# Designing a minibinder for a HEPN domain-containing protein

The target is a HEPN domain-containing protein from Pseudomonadota.

Target sequence: MTTAVDYIASARRHLNDAYILLQSEAKANSGQLFGFCVECGIKAVLVASGVPTDSDGGIPGKHKFRRHMPTLSNHISAFGELIPDGVLARRYFAQLPGLDKLSSWSVEHRYYRETAIPLANLPEWEQAAREVIQMLDQVEADGIFL

Starting binder sequence: SSEEVRLLRQRLAFKERKSRASARELAAAERAGESPEHLERIREIRRLRASEMRGIRAALRRLTS

Modelled complex:
Amino acid sequence: MTTAVDYIASARRHLNDAYILLQSEAKANSGQLFGFCVECGIKAVLVASGVPTDSDGGIPGKHKFRRHMPTLSNHISAFGELIPDGVLARRYFAQLPGLDKLSSWSVEHRYYRETAIPLANLPEWEQAAREVIQMLDQVEADGIFL
Amino acid sequence: SSEEVRLLRQRLAFKERKSRASARELAAAERAGESPEHLERIREIRRLRASEMRGIRAALRRLTS
């Protein structure tokens, strides 16, 4: 059964589109997509580790892990007991040393004039997104998604 | 508490399902002749999950005895 939400496919699309935008010097929207790539990749691992989903395939709206970065990272640390396969999930997340660099990223940047977005951090956001995709490749190779 | 026992049982049930799935994956990877490095990754993950399952079972025994 195909659901509307697909965190893996979305993470990969966001990375690809972020680079298209970066090549066109659209740095603000590129940075937004790097952060969404990270968020989707983390949620993909959470779901594969037993975090529940609704009928659309997404983490339910009231769940502690239905959050945007950087709050999502904080909640993974604070509410790790809600992850059924949590030790394995945290081992994958340990492959993401760049996650703390998303503390400067916000979904609210989509409303900001470009000069108010901390685009000096764009390379760190890009690196975090690349790390997440590498993690997803390893999780897939390890058979976790099936 | 009864809530703690319920949560541990849910975690254990999920891990048991994943353990069975990874056993099938390991067998299929062995039949396909996949690399020793890939097989060892699957086995390492299976050992980690098995260790966690033992801990959960021990906790459940304490809380329900």
């Amino acid at each position: 059964m195909t659901t509307a939400v697909d965190y893996i496919a979305s993470a990969r699309r966001h990375l690809n589109d972020a680079y298209i935008l970066l090549q066109s010097e659209a740095k603000a929207n590129s940075g937004q997509l790097f952060g969404f790539c990270v968020e989707c990749g983390i949620k993909a691992v959470l779901v594969a580790s037993g975090v529940p989903t609704d009928s659309d395939g997404g983490i339910p709206g009231k769940h502690k892990f239905r959050r945007h970065m950087p709050t999502l990272s904080n909640h993974i640390s604070a509410f790790g007991e809600l992850i059924p396969d949590g030790v394995l999930a945290r081992r994958y997340f340990a492959q993401l040393p760049g996650l703390d660099k998303l503390s400067s990223w916000s979904v609210e940047h989509r409303y900001y004039r470009e000069t108010a977005i901390p685009l000096a951090n764009l390379p760190e956001w890009e690196q975090a997104a690349r790390e997440v995709i590498q993690m997803l490749d390893q999780v897939e190779a390890d058979g976790i998604f099936l | 508490s009864s809530e703690e026992v319920r949560l541990l049982r849910q975690r254990l049930a999920f891990k048991e399902r994943k353990s069975r799935a990874s056993a099938r994956e390991l067998a299929a990877a062995e039949r396909a002749g996949e690399s020793p490095e890939h097989l060892e990754r699957i086995r390492e993950i299976r050992r980690l999950r098995a260790s966690e399952m033992r801990g959960i079972r021990a906790a459940l025994r304490r809380l329900t005895s």

All structures and binding outcomes here are computational predictions, and none has been measured.

## Around the target's P84 and D85

Problem: Round 1 makes the change E52→Y in the binder's second helix. How does a tyrosine fare in place of this glutamate?

Solution: It underperforms in silico, so the starting design remains the parent sequence. Binder E52 sits near the like charge of target D85, but it also rests against target V87 and hydrogen-bonds to its backbone. The variant cannot be placed reliably on the target, so blaming the loss of that bond or the ring's bulk is conjecture.

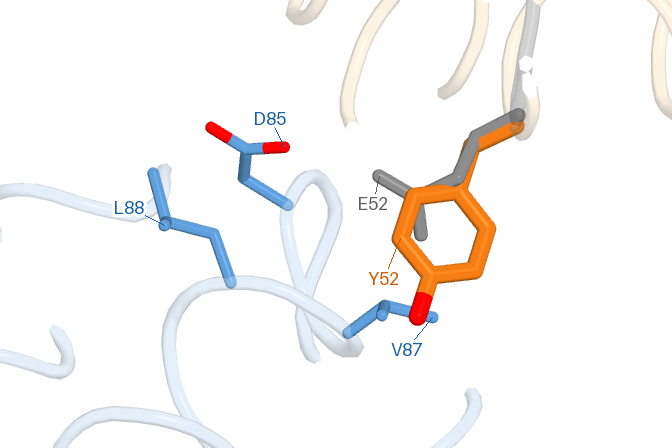
E52→Y laid onto the parent's pose near target D85, V87 and L88, with the old side chain gray, the new one orange and target residues blue. Only one of the repeated predictions is pictured each time, with dashes for its possible hydrogen bonds; the discussion ignores those that don't recur across predictions.

Problem: What does R11→K, in the binder's first helix, do in round 2?

Solution: The change is expected to help and is carried forward. Binder R11 lies against target P84. The lysine keeps that contact, also touches target E81 and hydrogen-bonds to its backbone. Both side chains are positive, so the benefit probably reflects local fit in this particular sequence.

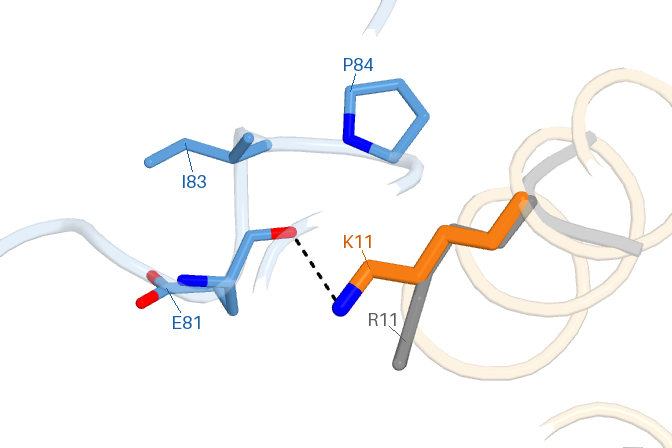
R11→K beside target E81, I83 and P84.

Problem: Round 3 alters a charged residue on each helix with K15→R/R49→E. What follows?

Solution: The pair is predicted to be severely damaging and is dropped. In the parent sequence, binder K15 and R49 both form salt bridges with target D85. The variant has no dependable pose. Arginine preserves the charge at 15 while glutamate reverses it at 49, making repulsion from D85 a plausible cause, though the changes are not tested separately.

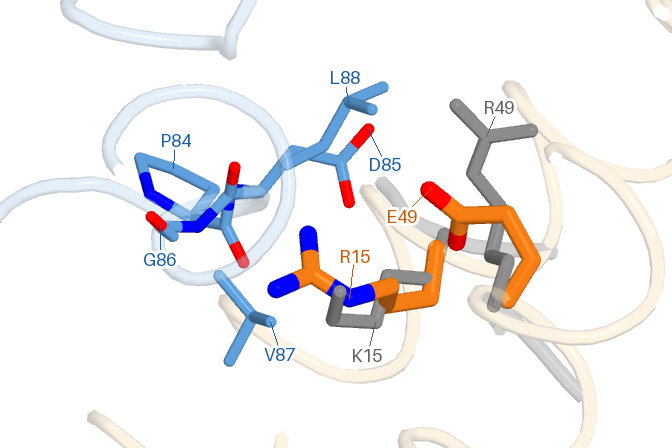
K15→R/R49→E laid onto the parent's pose, with target P84, D85, V87 and L88.

## The surface spanning target D142, L88 and D85

Problem: Can lysine stand in for arginine on the second helix, as R41→K in round 4?

Solution: This change is expected to hurt, and R41 stays. Binder R41 forms a salt bridge with target D142, whereas K41 merely touches it. Elsewhere, binder K15 gains a hydrogen bond to the target P84 backbone and binder L7 leaves target E81. Arginine's longer reach may be what allows the salt bridge.

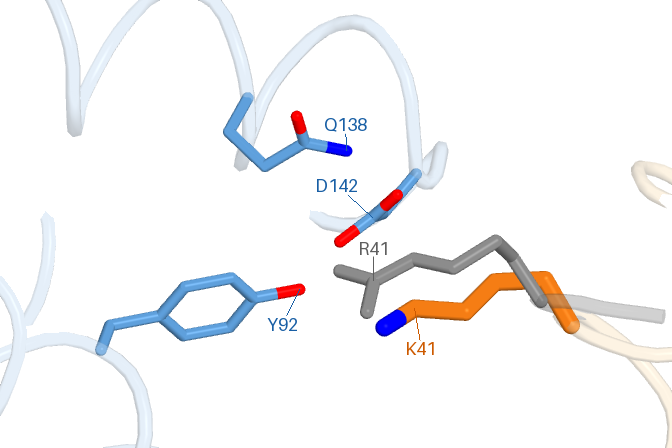
R41→K with target Y92, Q138 and D142.

Problem: Round 5 tries I45→V/L48→Q, about a turn apart on the second helix. How does it compare with the parent sequence?

Solution: It underperforms by a wide margin in silico and is set aside. Binder I45 nestles against target L88, D142 and I144, while binder L48 covers target V87, L88 and R91. Shortening one side chain and making the other polar could weaken this largely hydrophobic patch, but the variant yields no trustworthy pose to confirm it.

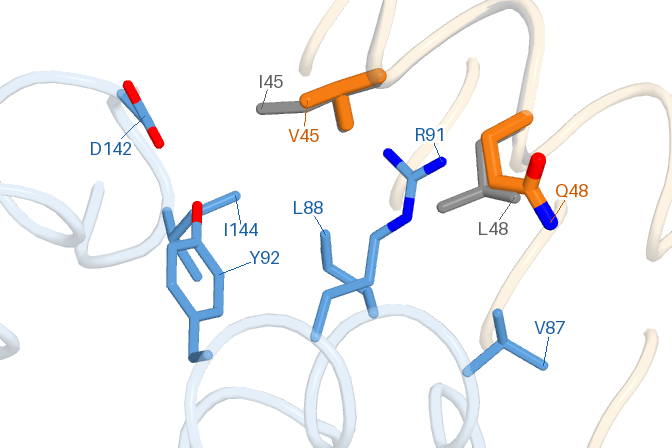
I45→V/L48→Q laid onto the parent's pose, facing target V87, L88, R91, D142 and I144.

Problem: What happens in round 6, when E25→H puts a histidine on the first helix?

Solution: The variant strongly outperforms in silico and becomes the parent sequence. Binder E25 touches only target L146. H25 keeps that contact, settles against target D142 and G143, and hydrogen-bonds to the backbones of target A141 and G143. Histidine can donate hydrogen bonds to carbonyls and avoids a negative charge near D142, which may explain the gain.

Nearby, binder K18 adds bonds to the backbones of target A48 and L146, while binder K11 loses hold of target E81.

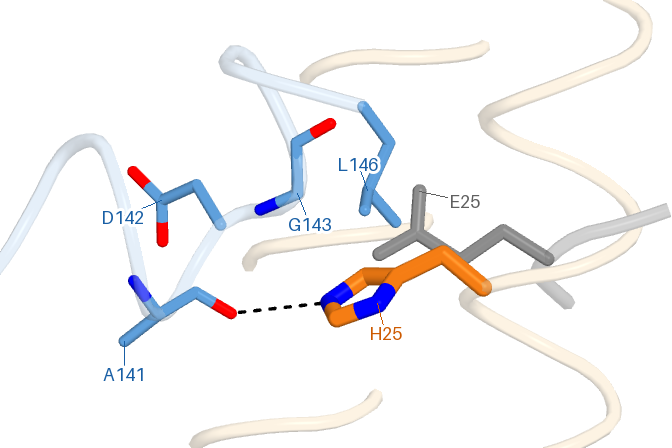
E25→H among target A141, D142, G143 and L146.

Problem: Round 7 replaces a histidine on the second helix with an acid, H38→D. What is the effect?

Solution: It is predicted to be tolerated, with no clear gain, so the parent sequence stands. Binder H38 hydrogen-bonds to the target A141 backbone, and D38 makes no lasting contact. Binder I45 gains contact with target I144 as some other packing is lost. The bond from position 38 appears dispensable here.

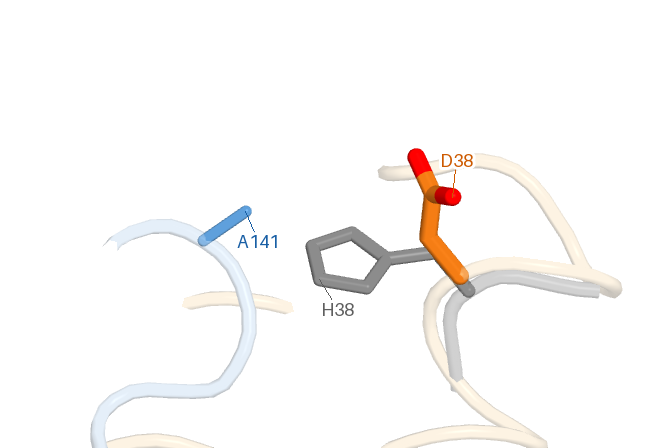
H38→D next to target A141.

Problem: In round 8, R17→M/R49→L swaps an arginine on each helix for a nonpolar residue. How does the design respond?

Solution: The pair is expected to hurt greatly and is not kept. Binder position 17 has no persistent target contact either way, whereas L49 gives up the salt bridge to target D85 and gains nothing. Binder K18 and H25 also lose contacts with target L146. As in round 3, the missing positive charge at 49 is the likely cause, although it is never removed alone.

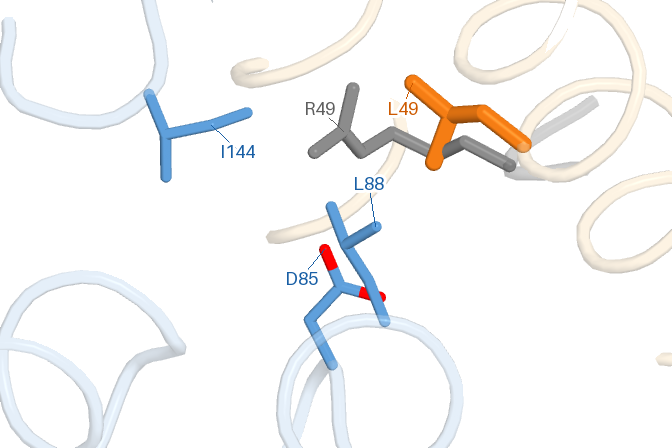
R49→L with target D85, L88 and I144.

## The target's G50 loop and C-terminal segment

Problem: Round 9 makes F14→T on the first helix. What comes of exchanging a ring for a small polar side chain?

Solution: The exchange is predicted to be damaging, and F14 is retained. Binder F14 spans target S49, G50, P84 and D85, while threonine reaches only P84. Binder K11 regains its bond to target E81, but binder K18 loses its bonds to target I144 and L146. A broad ring seems suited to bridging the two target loops.

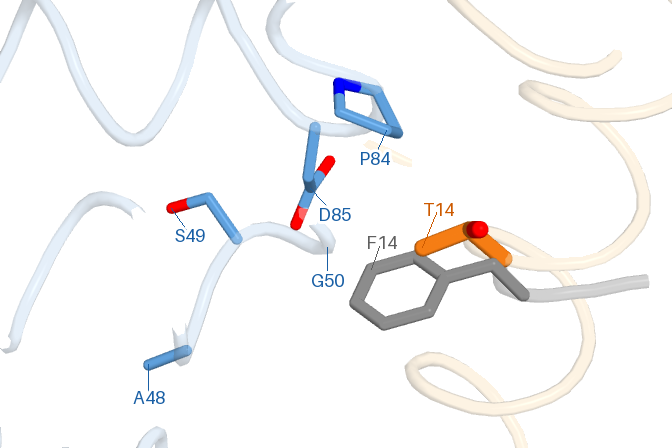
F14→T facing target S49, G50, P84 and D85.

Problem: K11→R/H38→Q restores the starting arginine and introduces a glutamine. How does round 10 turn out?

Solution: The combination is predicted to be advantageous, and both changes enter the parent sequence. Binder Q38 keeps the backbone bond to target A141, leans on that residue, and adds hydrogen bonds to target Q138 and D142. Its amide can both donate and accept, which may suit this polar patch. Binder K11 by now touches only target P84, and R11 adds a bond to the target E81 backbone. Both positions gain contacts, so neither can take sole credit.

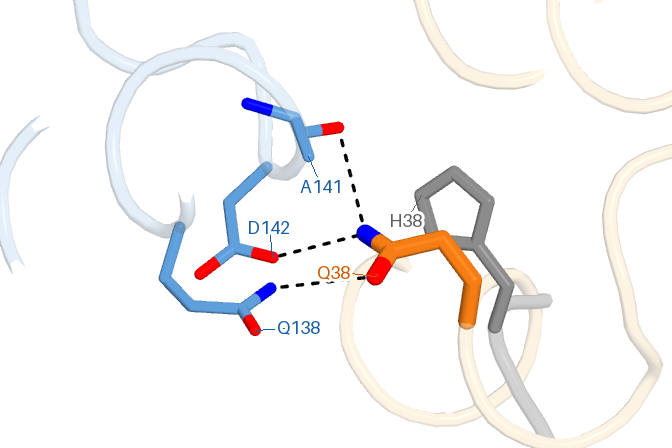
H38→Q with target Q138, A141 and D142.

Problem: Round 11 places a hydrophobic residue on each helix with H25→V/E52→W. What is the net result?

Solution: The variant underperforms in silico and is discarded. Binder W52 removes the like charge near target D85 and lies across target V87, L88 and R91. Binder V25 still touches target G143 and L146, but its side chain cannot make histidine's hydrogen bonds. Their loss may outweigh the new packing, though tryptophan's own effect is unknown.

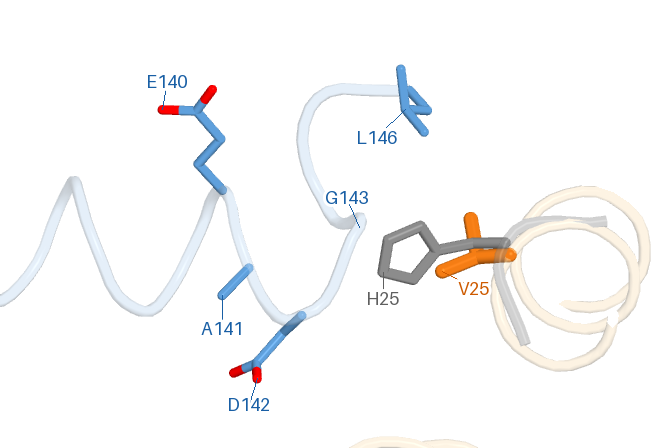
H25→V near target A141, D142, G143 and L146.

Problem: How does an amide do on the first helix, with F14→N in round 12?

Solution: It is expected to hurt, so the parent sequence is unchanged. The ring's contacts with target S49, G50, P84 and D85 vanish, and binder N14 finds no stable partner. Binder R11 also loses target E81 and P84, although binder K18 gains a salt bridge to D85. Like threonine, asparagine is probably too small and polar for this spot.

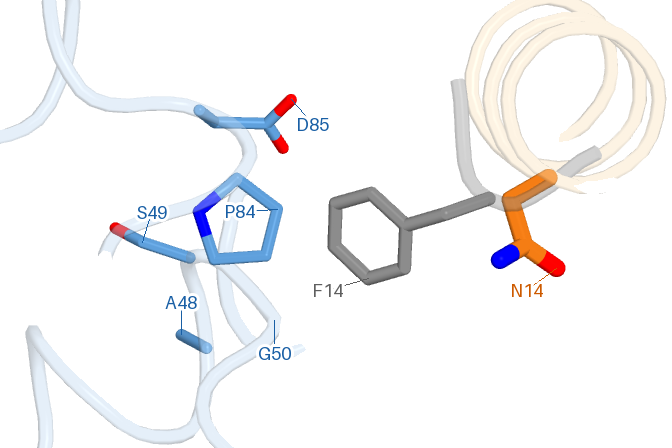
F14→N beside target S49, G50, P84 and D85.

Problem: Round 13 removes one glutamate from the first helix and restores another, E4→I/H25→E. Where does that leave the design?

Solution: It underperforms heavily in silico, and neither change is kept. Binder E4 has no regular target contact, while binder H25 bonds to the backbones of target A141 and G143. No reliable pose emerges for the variant. Round 6 compares histidine and glutamate directly, which points to position 25, though a contribution from I4 cannot be excluded.

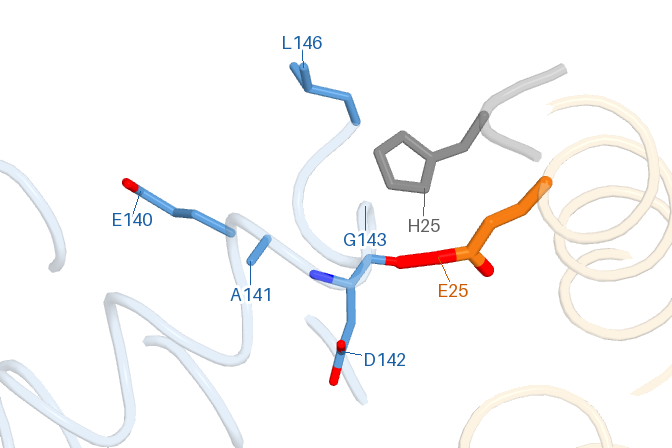
H25→E with target E140, A141, D142, G143 and L146.

## Around target I144 and L146

Problem: What do two aliphatic side chains on the first helix, F14→L/K18→I, do in round 14?

Solution: They are predicted to be highly damaging and are rejected. Of the ring's contacts, binder L14 retains only target G50. Binder K18 hydrogen-bonds to the backbones of target A48, I144 and L146, whereas I18 simply rests on L146. Binder A21 and H25 lose that leucine too. Either change could account for much of the decline.

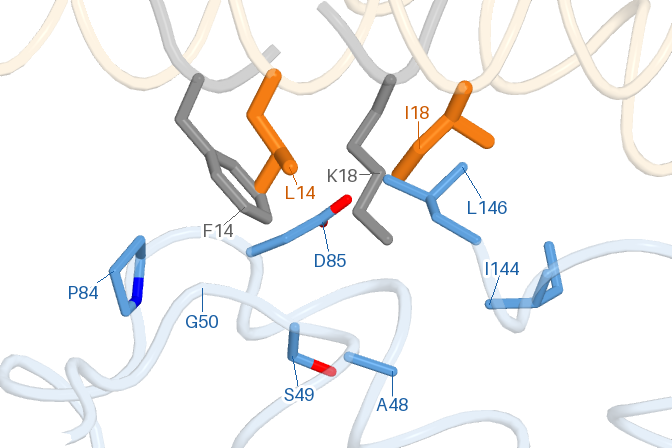
F14→L/K18→I among target A48, G50, P84, I144 and L146.

Problem: Round 15 tests K18→G alone. How does the binder fare with glycine here?

Solution: The change is expected to hurt a great deal, and lysine stays. Binder G18 makes no sustained contact, so the bonds to target A48, I144 and L146 all disappear. Glycine also tends to destabilize helices, which may add to the cost.

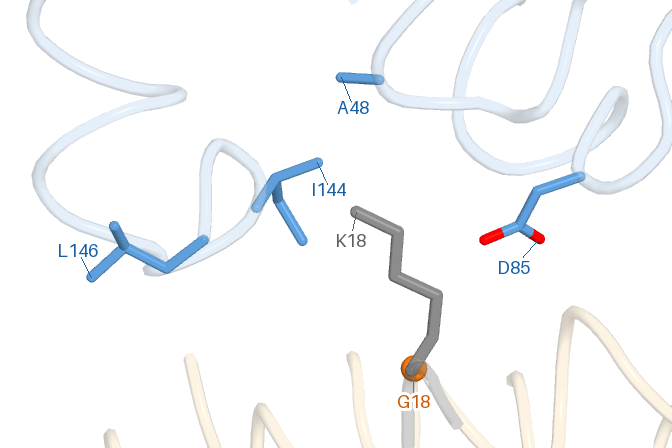
K18→G with target A48, D85, I144 and L146.

Problem: And what of a neutral polar residue at the same position, K18→N, in round 16?

Solution: Asparagine underperforms in silico, less severely than glycine, and is not adopted. Binder N18 hydrogen-bonds to target D85 in place of lysine's backbone partners, and binder I45 loses target I144. The position seems to favor a long, positive donor that can reach those backbone oxygens.

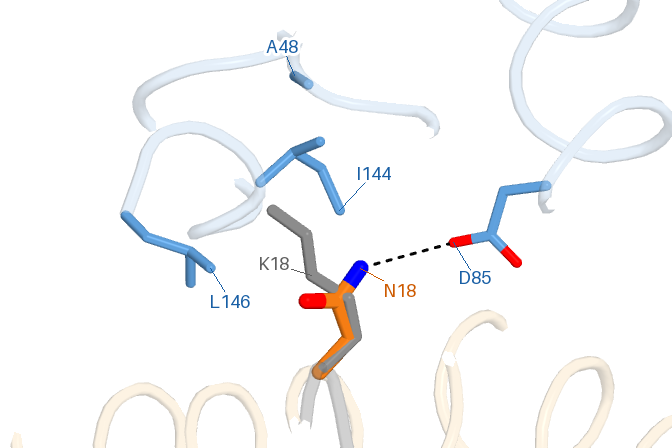
K18→N near target A48, D85, I144 and L146.

Problem: Round 17 makes I45→H/E52→L on the second helix. What is the outcome?

Solution: The pair is predicted to be tolerated, about level with the parent sequence, which is retained. Binder H45 keeps isoleucine's contacts with target L88 and D142 but misses target I144. Binder L52 removes the like charge near target D85 and meets target V87, while binder L48 regains target L88 and R91. Gains and losses may cancel, or both changes may be nearly neutral.

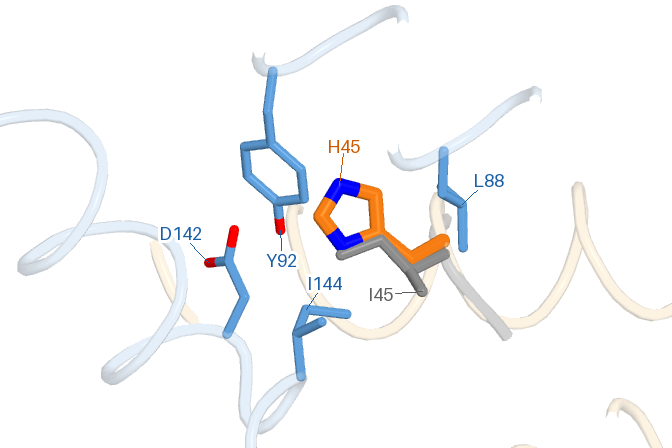
I45→H with target L88, Y92, D142 and I144.

## What this target wants from a binder

The best design overall comes from round 10 and far outperforms the start in silico. Because position 11 returns to arginine, its net changes are E25→H/H38→Q.

Final binder sequence: SSEEVRLLRQRLAFKERKSRASARHLAAAERAGESPEQLERIREIRRLRASEMRGIRAALRRLTS

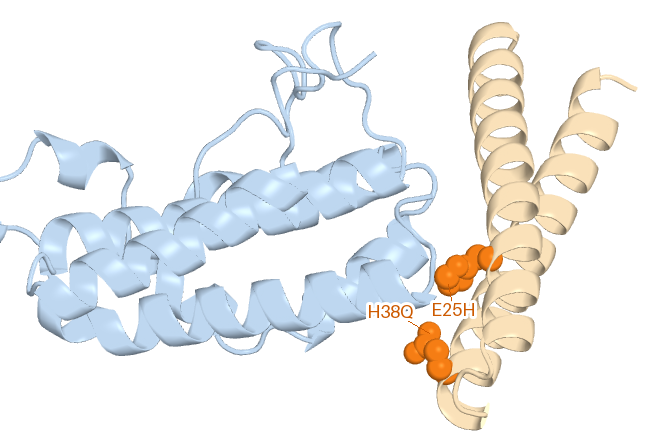
The final complex, with the target pale blue, the binder pale orange and the side chains from E25→H/H38→Q as orange spheres.

On the binder's first helix, the predictions favor hydrogen-bond donors that reach the target's exposed backbone. Histidine at 25 engages target A141 and G143 and gives the largest gain from a single change. Lysine at 18 links target A48 to I144 and L146. Beside it, phenylalanine at 14 bridges the target's G50 and P84 loops. Binder position 11 accommodates lysine or arginine.

The predictions also favor positive side chains opposite the target's acids: binder K15 and R49 at target D85, and arginine over lysine at binder position 41 for target D142. Binder Q38 adds hydrogen bonds nearby, and binder I45 and L48 cover the patch around target V87 and L88. Support for K15, Q38, I45, L48 and R49 comes from paired changes, so their individual roles are less certain, and histidine at 45 is tolerated alongside leucine at 52.

In the binder, the models disfavor glutamate at 25, smaller residues at 14, short or uncharged residues at 18, and tyrosine at 52. They also disfavor the combinations that remove the positive charge at 49, or that shrink 45 while making 48 polar.